Scientist: The target is a plasmid stabilisation system protein from Neisseriaceae: MYKIQFDPFYELELEQILISIITDYTMDYAQKIVQQLDQTIVQLQTFPKMYAVYADVPLYRKFTVAQKYTVFYTVDDEEQVITIVHIFPSMRDLPSLLN

The starting nanobody, numbered sequentially along its chain, is: QVQLVETGGGLVQPGGSLRLSCTASGFTSNIISMRWVRQAPGKGLEWLSGILINFGLTTYADSVKGRFTISRDNAKNTLYLQMNSLQPDDTAVYFCAAKVLIREGSSRRGHLKDYWGQGTQVTVSS

Computed backbone of the complex, before any changes:
Amino acid sequence: MYKIQFDPFYELELEQILISIITDYTMDYAQKIVQQLDQTIVQLQTFPKMYAVYADVPLYRKFTVAQKYTVFYTVDDEEQVITIVHIFPSMRDLPSLLN
Amino acid sequence: QVQLVETGGGLVQPGGSLRLSCTASGFTSNIISMRWVRQAPGKGLEWLSGILINFGLTTYADSVKGRFTISRDNAKNTLYLQMNSLQPDDTAVYFCAAKVLIREGSSRRGHLKDYWGQGTQVTVSS
């Protein structure tokens, strides 16, 4: 099974998203988003390549949670490590945020 | 009455370690995050580390990642900062801060209010 690492960018981005959800909606909804993230990330340990390569930056693969948040990750087959690199809300210019 | 009190500061030699504590009192269950911020002499505030309480999500500034560890004891309402490999440029007043969610009336939207402690001095000197 692959090991999961979290990039500091992802951690800071997730923090801001969760604070925004808690402030504008509810704690319960923030918890549901985290549950969906965790469930998907656990699946990646068995199926690291189940989501499509992101064509503009082929090192990255991506998935979406709640149809509102896009998560980018990388797969290192030699070390058997998945790195969760970014999470963004739906935005007009995702390619520029990945640079 | 809401209060944050920092303790554990002091004088330490370069390479040494300290653990800061921040005890929260008078808070409701609406604290959503806590953080450590420092101010070196003659400089602005520098955010160091944060924790999102209900998720256990911790974050760090690049300048302290790997040397500092944030943690919380929920039973004691106490936030900690373990500081290792201290250097003279870590000399500062260290503040604990909390974000509290405020909801008024029947509104579903809230707003955040910041609370700050008084600070504790850390001096790293040979």

Colleague: All structures and outcomes here are computed rather than measured, so real binding may differ.

Scientist: How would you characterise the binding outcome of S107->V in the binder?

Colleague: Predicted binding is essentially unchanged. Neither serine nor valine makes a lasting contact with the target from this CDR3 position, so the more hydrophobic side chain apparently has nothing to rest against. The starting design remains the current lead.

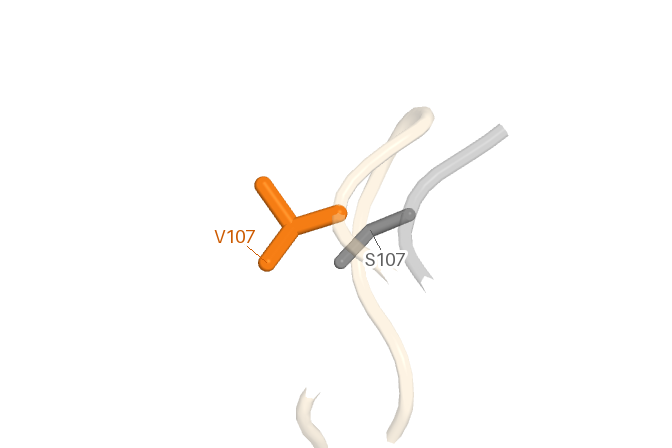
S107->V, with the old side chain gray and the new one orange; target residues, blue in close-ups, are too distant to appear. The close-ups each come from a single predicted structure, whose polar contacts are dashed; some don't hold up in repeat predictions, and the text doesn't count them.

Scientist: With F55->Y, does the binder become less sticky toward the target?

Colleague: Yes, it is predicted to be far less sticky. F55 in CDR2 nestles among the target's L18, M27, A30, Q31 and V34, whereas the tyrosine mutant has no reliable placement. Tyrosine adds only a hydroxyl, which suggests that this largely hydrophobic pocket lacks either room or a hydrogen-bond partner for it.

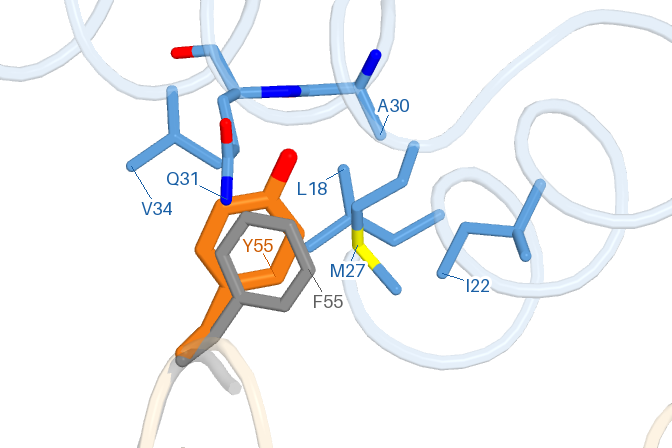
F55->Y laid onto the earlier design's pose, with target L18, I22, M27, A30, Q31 and V34.

Scientist: Suppose I32->V is introduced into the binder. What happens to binding?

Colleague: Little change is expected. This CDR1 residue lies against the target's I22, and valine keeps that contact despite being a carbon smaller. Elsewhere, the binder's framework K65 loses touch with target P8 at no evident cost. The current lead keeps isoleucine.

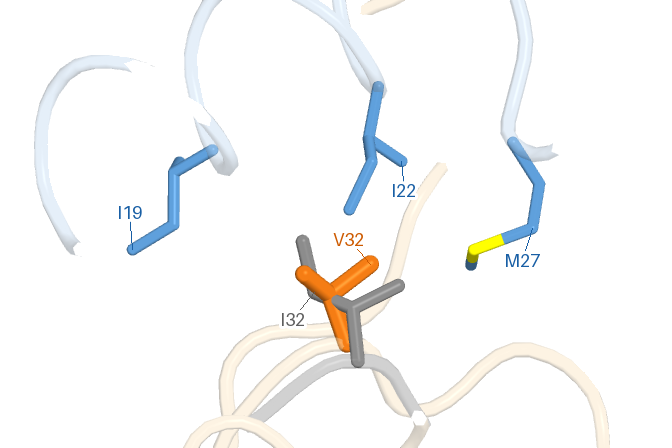
I32->V with target I19, I22 and M27.

Scientist: Which bin does L52->V belong in: stronger binder, weaker binder or no change?

Colleague: A much weaker binder, by prediction. L52 in CDR2 rests on the target's helical residues L18 and I19, and the valine mutant cannot be placed with confidence. Valine is also hydrophobic, but it is shorter and branches nearer the backbone, so it may fail to reach that pair.

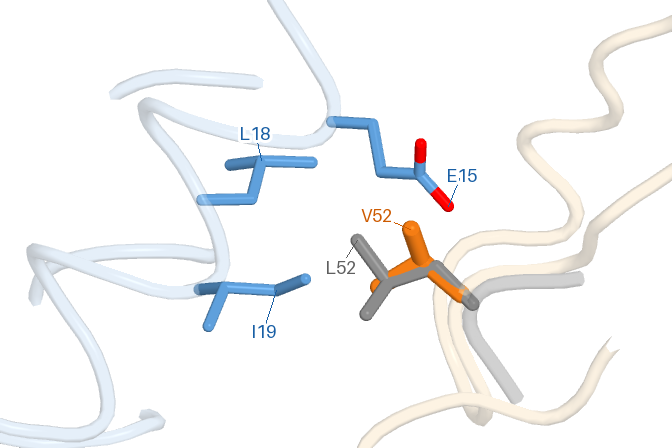
L52->V with target E15, L18 and I19.

Scientist: Is L101->Y likely to hurt the interaction?

Colleague: Yes, it is predicted to hurt badly. L101 in CDR3 only grazes the target's I22 and T23, yet with tyrosine the binding arrangement becomes uncertain. A light contact need not mean spare room, and a rigid ring may crowd the target or the binder's own loop.

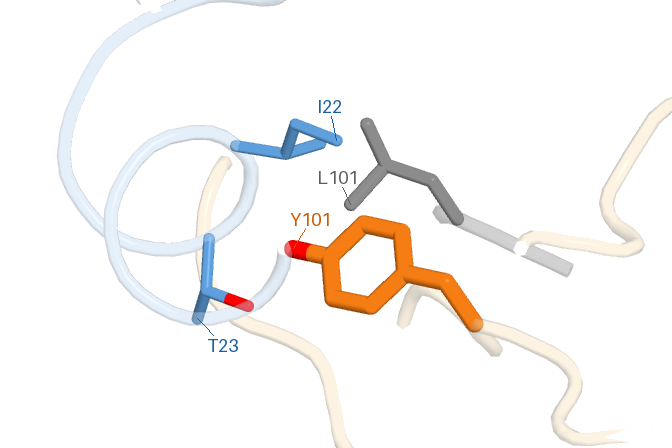
L101->Y with target I22 and T23.

Scientist: What happens to binding in the L112->V mutant?

Colleague: It is expected to stay put. Leucine at this CDR3 position brushes the target's I19 and T23, while valine settles against T23. The binder's F55 also picks up target I22, and its K65 loses target P8. These shifts bring no clear gain, so the starting design is still the current lead.

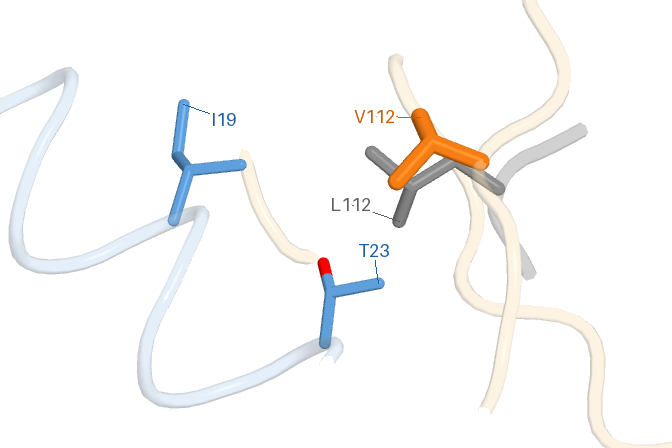
L112->V with target I19 and T23.

Scientist: Characterise the outcome of N54->G.

Colleague: Computed binding is about the same. N54 in CDR2 leans on the target's M27, and that contact goes with the side chain. The neighbouring binder residue F55 gains target I22, while the binder's L57 loses target E11. The asparagine seems dispensable, but removing it offers no advantage and it stays.

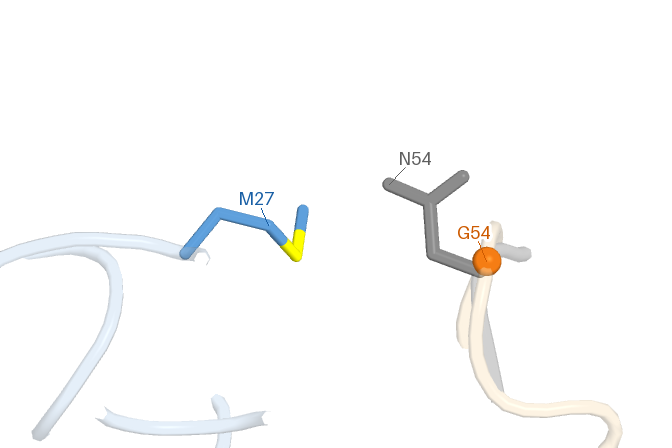
N54->G with target M27.

Scientist: Does G110->Y make the binder less sticky?

Colleague: Yes, far less sticky in the prediction. G110 in CDR3 forms a backbone-to-backbone hydrogen bond with the target's T23, and the mutant yields no trustworthy complex. Glycine allows close approach and backbone angles that other residues disfavor, and this bond may depend on either.

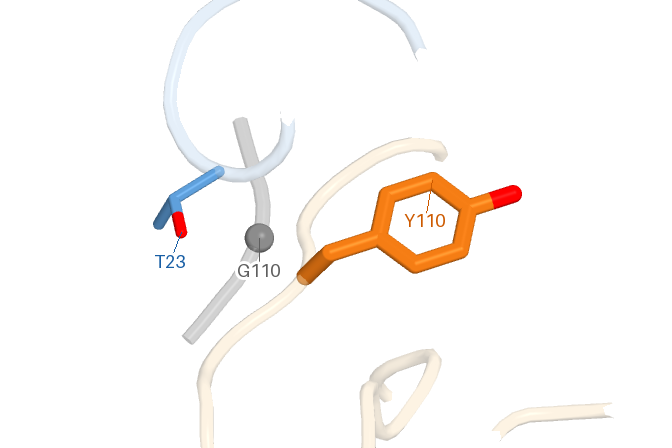
G110->Y laid onto the earlier design's pose, with target T23.

Scientist: Suppose T59->Y and G110->T go in together. What happens?

Colleague: Binding is expected to weaken sharply. In the current lead, T59 in CDR2 contacts the target's E11 and L12, and G110 bonds to the backbone of target T23. Where the double mutant sits is unclear. Losing the glycine could be enough, given G110->Y, so the tyrosine at 59 cannot be judged separately.

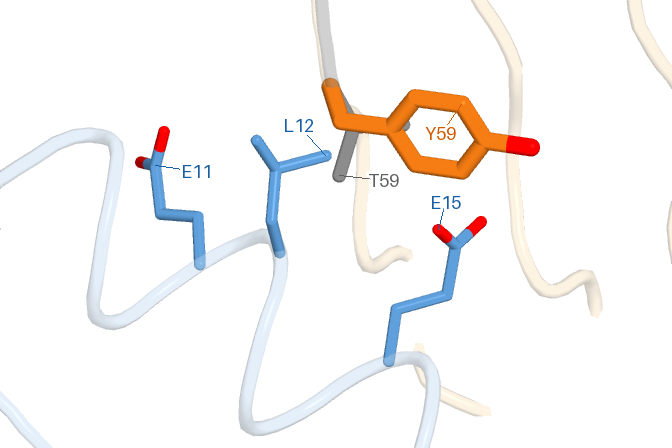
T59->Y laid onto the earlier design's pose, with target E11, L12 and E15.

Scientist: How would you sort L52->F: stronger, weaker or no change?

Colleague: Predicted to be much weaker. Leucine's fit against the target's L18 and I19 gives way to a complex too uncertain to interpret. With both the smaller valine and the larger phenylalanine faring poorly, I infer that this position needs leucine's shape as well as its hydrophobicity.

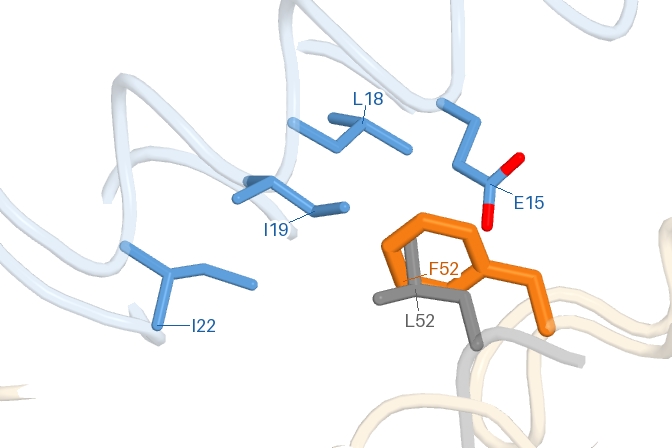
L52->F with target E15, L18, I19 and I22.

Scientist: Would L101->H hurt the interaction?

Colleague: Yes, the predicted harm is large. Histidine replaces the leucine that skims the target's I22 and T23, and no dependable binding arrangement emerges. Like tyrosine, it brings a flat ring with polar atoms, so either shape or polarity could be the problem.

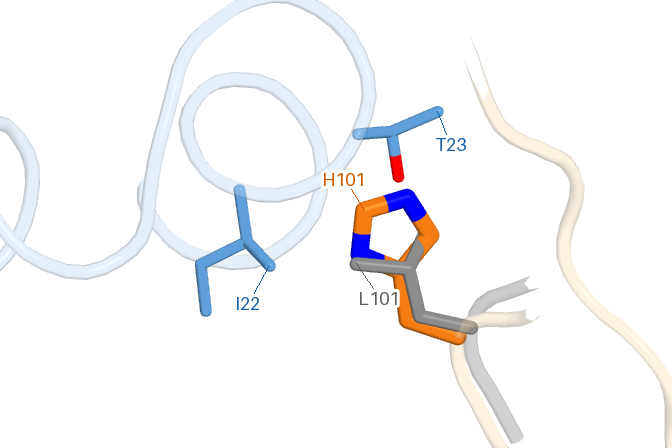
L101->H with target I22 and T23.

Scientist: What happens to binding with M34->E and L101->I together?

Colleague: It is predicted to go up. Isoleucine at 101 sits against the target's T23, which leucine only grazes, while the binder's K65 loses target P8. Position 34 in CDR1 has no consistent target contact as either methionine or glutamate. A branched aliphatic side chain may suit 101 better than the rings do, but E34 could act indirectly, so neither mutation gets sole credit. Both enter the current lead.

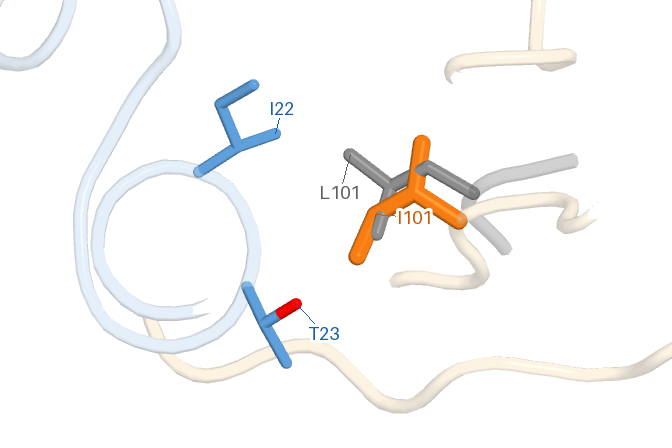
L101->I with target I22 and T23.

Scientist: How would you characterise L57->M combined with G110->P?

Colleague: Modelled binding is severely impaired. L57 in CDR2 lies across the target's E11, L14 and E15, and the binder's G110 bonds to target T23, but the mutant's contacts cannot be assigned reliably. Proline restricts the backbone and has no amide hydrogen to donate, which fits a need for glycine here. The methionine's share is unknown, and neither mutation is kept.

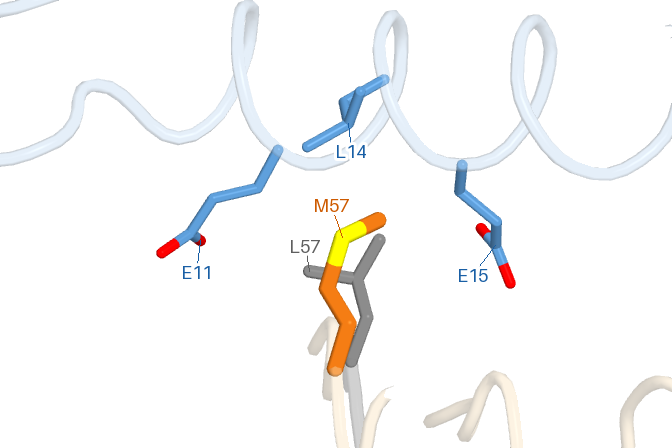
L57->M with target E11, L14 and E15.

Scientist: On the current lead, does S107->V make the binder less sticky?

Colleague: No, it is predicted to be about equally sticky. Even with E34 and I101 in the binder, neither residue at 107 engages the target in a sustained way. That matches the result on the starting design, and serine stays.

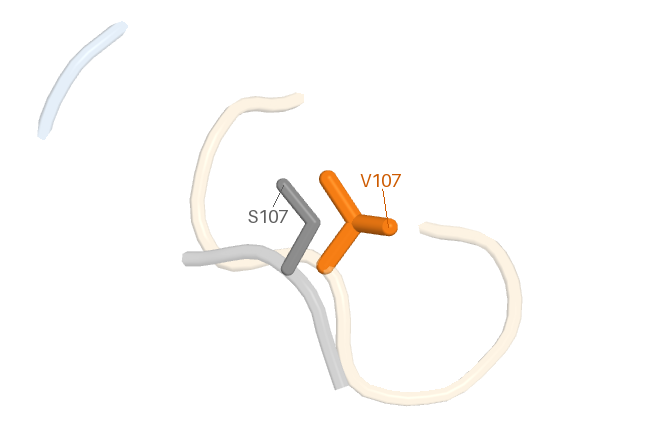
S107->V, with no target residue near enough to be drawn.

Scientist: Suppose K99->D is introduced. What happens to binding?

Colleague: It is expected to improve. Neither lysine nor aspartate at this CDR3 position holds a contact with the target, although the binder's T59 gains a hydrogen bond to target E15. Reversing the charge might alter how the binder's loops settle, but the contacts do not establish a cause. D99 joins E34 and I101 in the current lead.

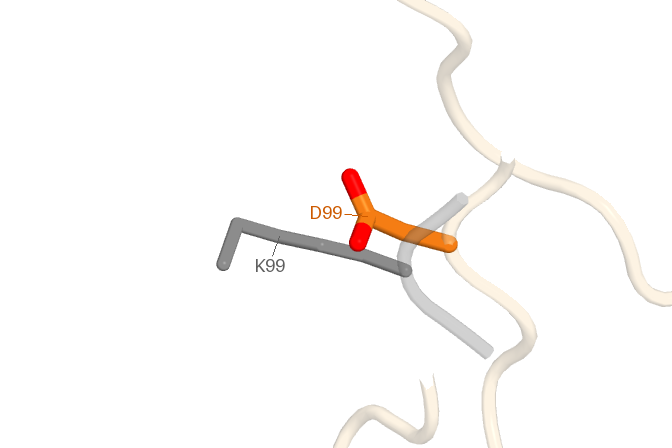
K99->D, with no target residue near enough to be drawn.

Scientist: Sort G50->N with L57->V: stronger, weaker or no change?

Colleague: Much weaker, as computed. Both positions are in CDR2. G50 hardly reaches the target's E15, whereas asparagine presses against it and forms a hydrogen bond. Valine at 57 keeps target E15 but loses the leucine's contact with target L14. The binder's L52 also gains target E15, and its F55 gains target I22.

The added contacts do not explain so large a drop. Losing hydrophobic contact with L14 or crowding E15 might outweigh them, but the mutations cannot be separated, and neither is carried forward.

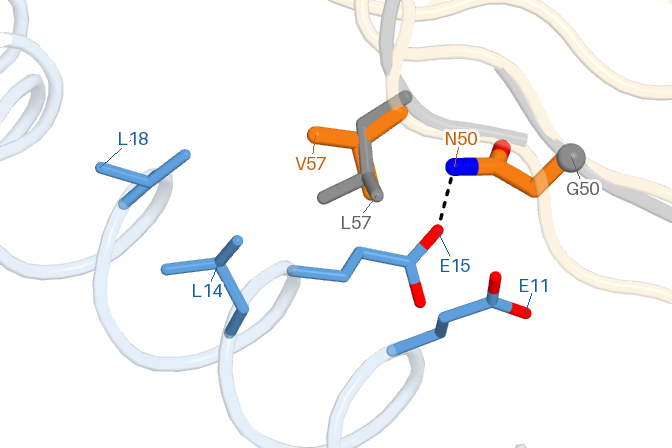
L57->V and G50->N with target E11, L14, E15 and L18.

Scientist: Is R109->N likely to hurt the interaction?

Colleague: Yes, a large loss is predicted. R109 in CDR3 makes only glancing contact with the target's T23 and D24, yet the mutant finds no convincing position on the target. The short, neutral asparagine may give up an attraction to the acidic D24, or disturb the binder's loop beside G110.

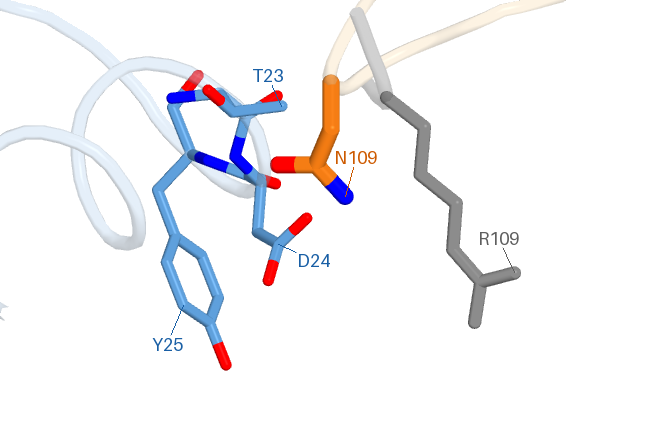
R109->N laid onto the earlier design's pose, with target T23, D24 and Y25.

Scientist: What happens to binding in the S33->R mutant?

Colleague: Predicted binding goes up. Serine at this CDR1 position has no stable target contact, while arginine forms a salt bridge with the target's E15 and lies along its I19. The long side chain seems to suit a spot where an acid adjoins a hydrophobic residue, offering a positive tip to one and a carbon stem to the other.

The binder's I32 and L112 also gain contact with target I19, and its L52 with target E15, although its T59 loses the hydrogen bond to E15. R33 goes into the current lead.

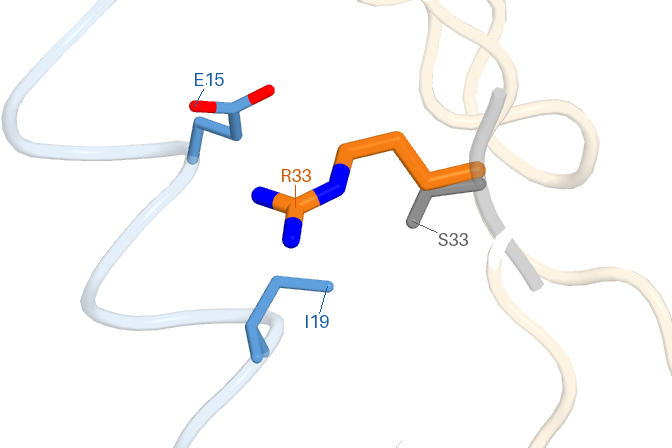
S33->R with target E15 and I19.

Scientist: Characterise I32->V with that arginine beside it.

Colleague: Predicted binding is about unchanged. The binder's I32 now rests on the target's I19 and I22, whereas valine only skims those residues and target M27. The looser fit has no clear cost, which again suggests that this position tolerates a slightly smaller side chain. Isoleucine stays.

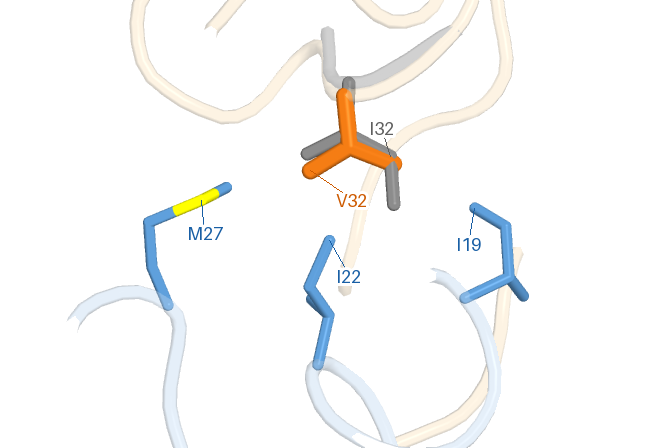
I32->V with target I19, I22 and M27.

Scientist: Which design is best overall?

Colleague: The one carrying S33->R, M34->E, K99->D and L101->I. It is predicted to bind far better than the starting design, and its interface is modelled with confidence. Its sequence is: QVQLVETGGGLVQPGGSLRLSCTASGFTSNIIRERWVRQAPGKGLEWLSGILINFGLTTYADSVKGRFTISRDNAKNTLYLQMNSLQPDDTAVYFCAADVIIREGSSRRGHLKDYWGQGTQVTVSS

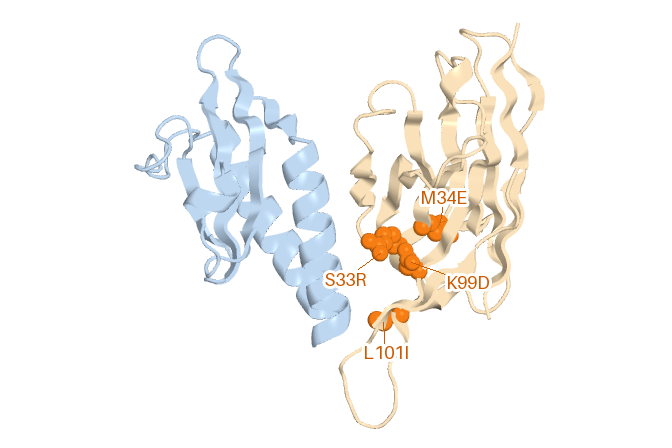
The whole final complex, with the target pale blue, the binder pale orange and the side chains that differ from the start as orange spheres.

Scientist: So what does this target want from a binder?

Colleague: The predictions favor closely fitted hydrophobic side chains from CDR2 against the target's helices. That means phenylalanine at 55, in the pocket formed by target L18, M27, A30, Q31 and V34, and leucine at 52, over target L18 and I19. The binder's L57, T59 and framework W47 extend the interface across target E11, L12, L14 and E15, though no mutant isolates their importance.

They also favor arginines placed to reach the target's acids. In the final design, the binder's R33 forms a salt bridge with target E15, and its R109 with target D24. Positive charge is not favored everywhere, since the binder gains from K99->D and accommodates E34, both without direct target contact.

In CDR3, the preference is for glycine at 110, hydrogen-bonded to the backbone of target T23, with aliphatic side chains at 101 and 112 covering target I19, I22 and T23. The binder's R103 adds a hydrogen bond to the backbone of target I22. Valine at binder positions 32, 107 or 112, or glycine at 54, makes little predicted difference.

The predictions argue against adding a hydroxyl to the binder's F55, shrinking or enlarging L52, putting a polar ring at 101, exchanging R109 for asparagine, or replacing G110. They also disfavor N50 paired with V57, despite the extra hydrogen bond to the target.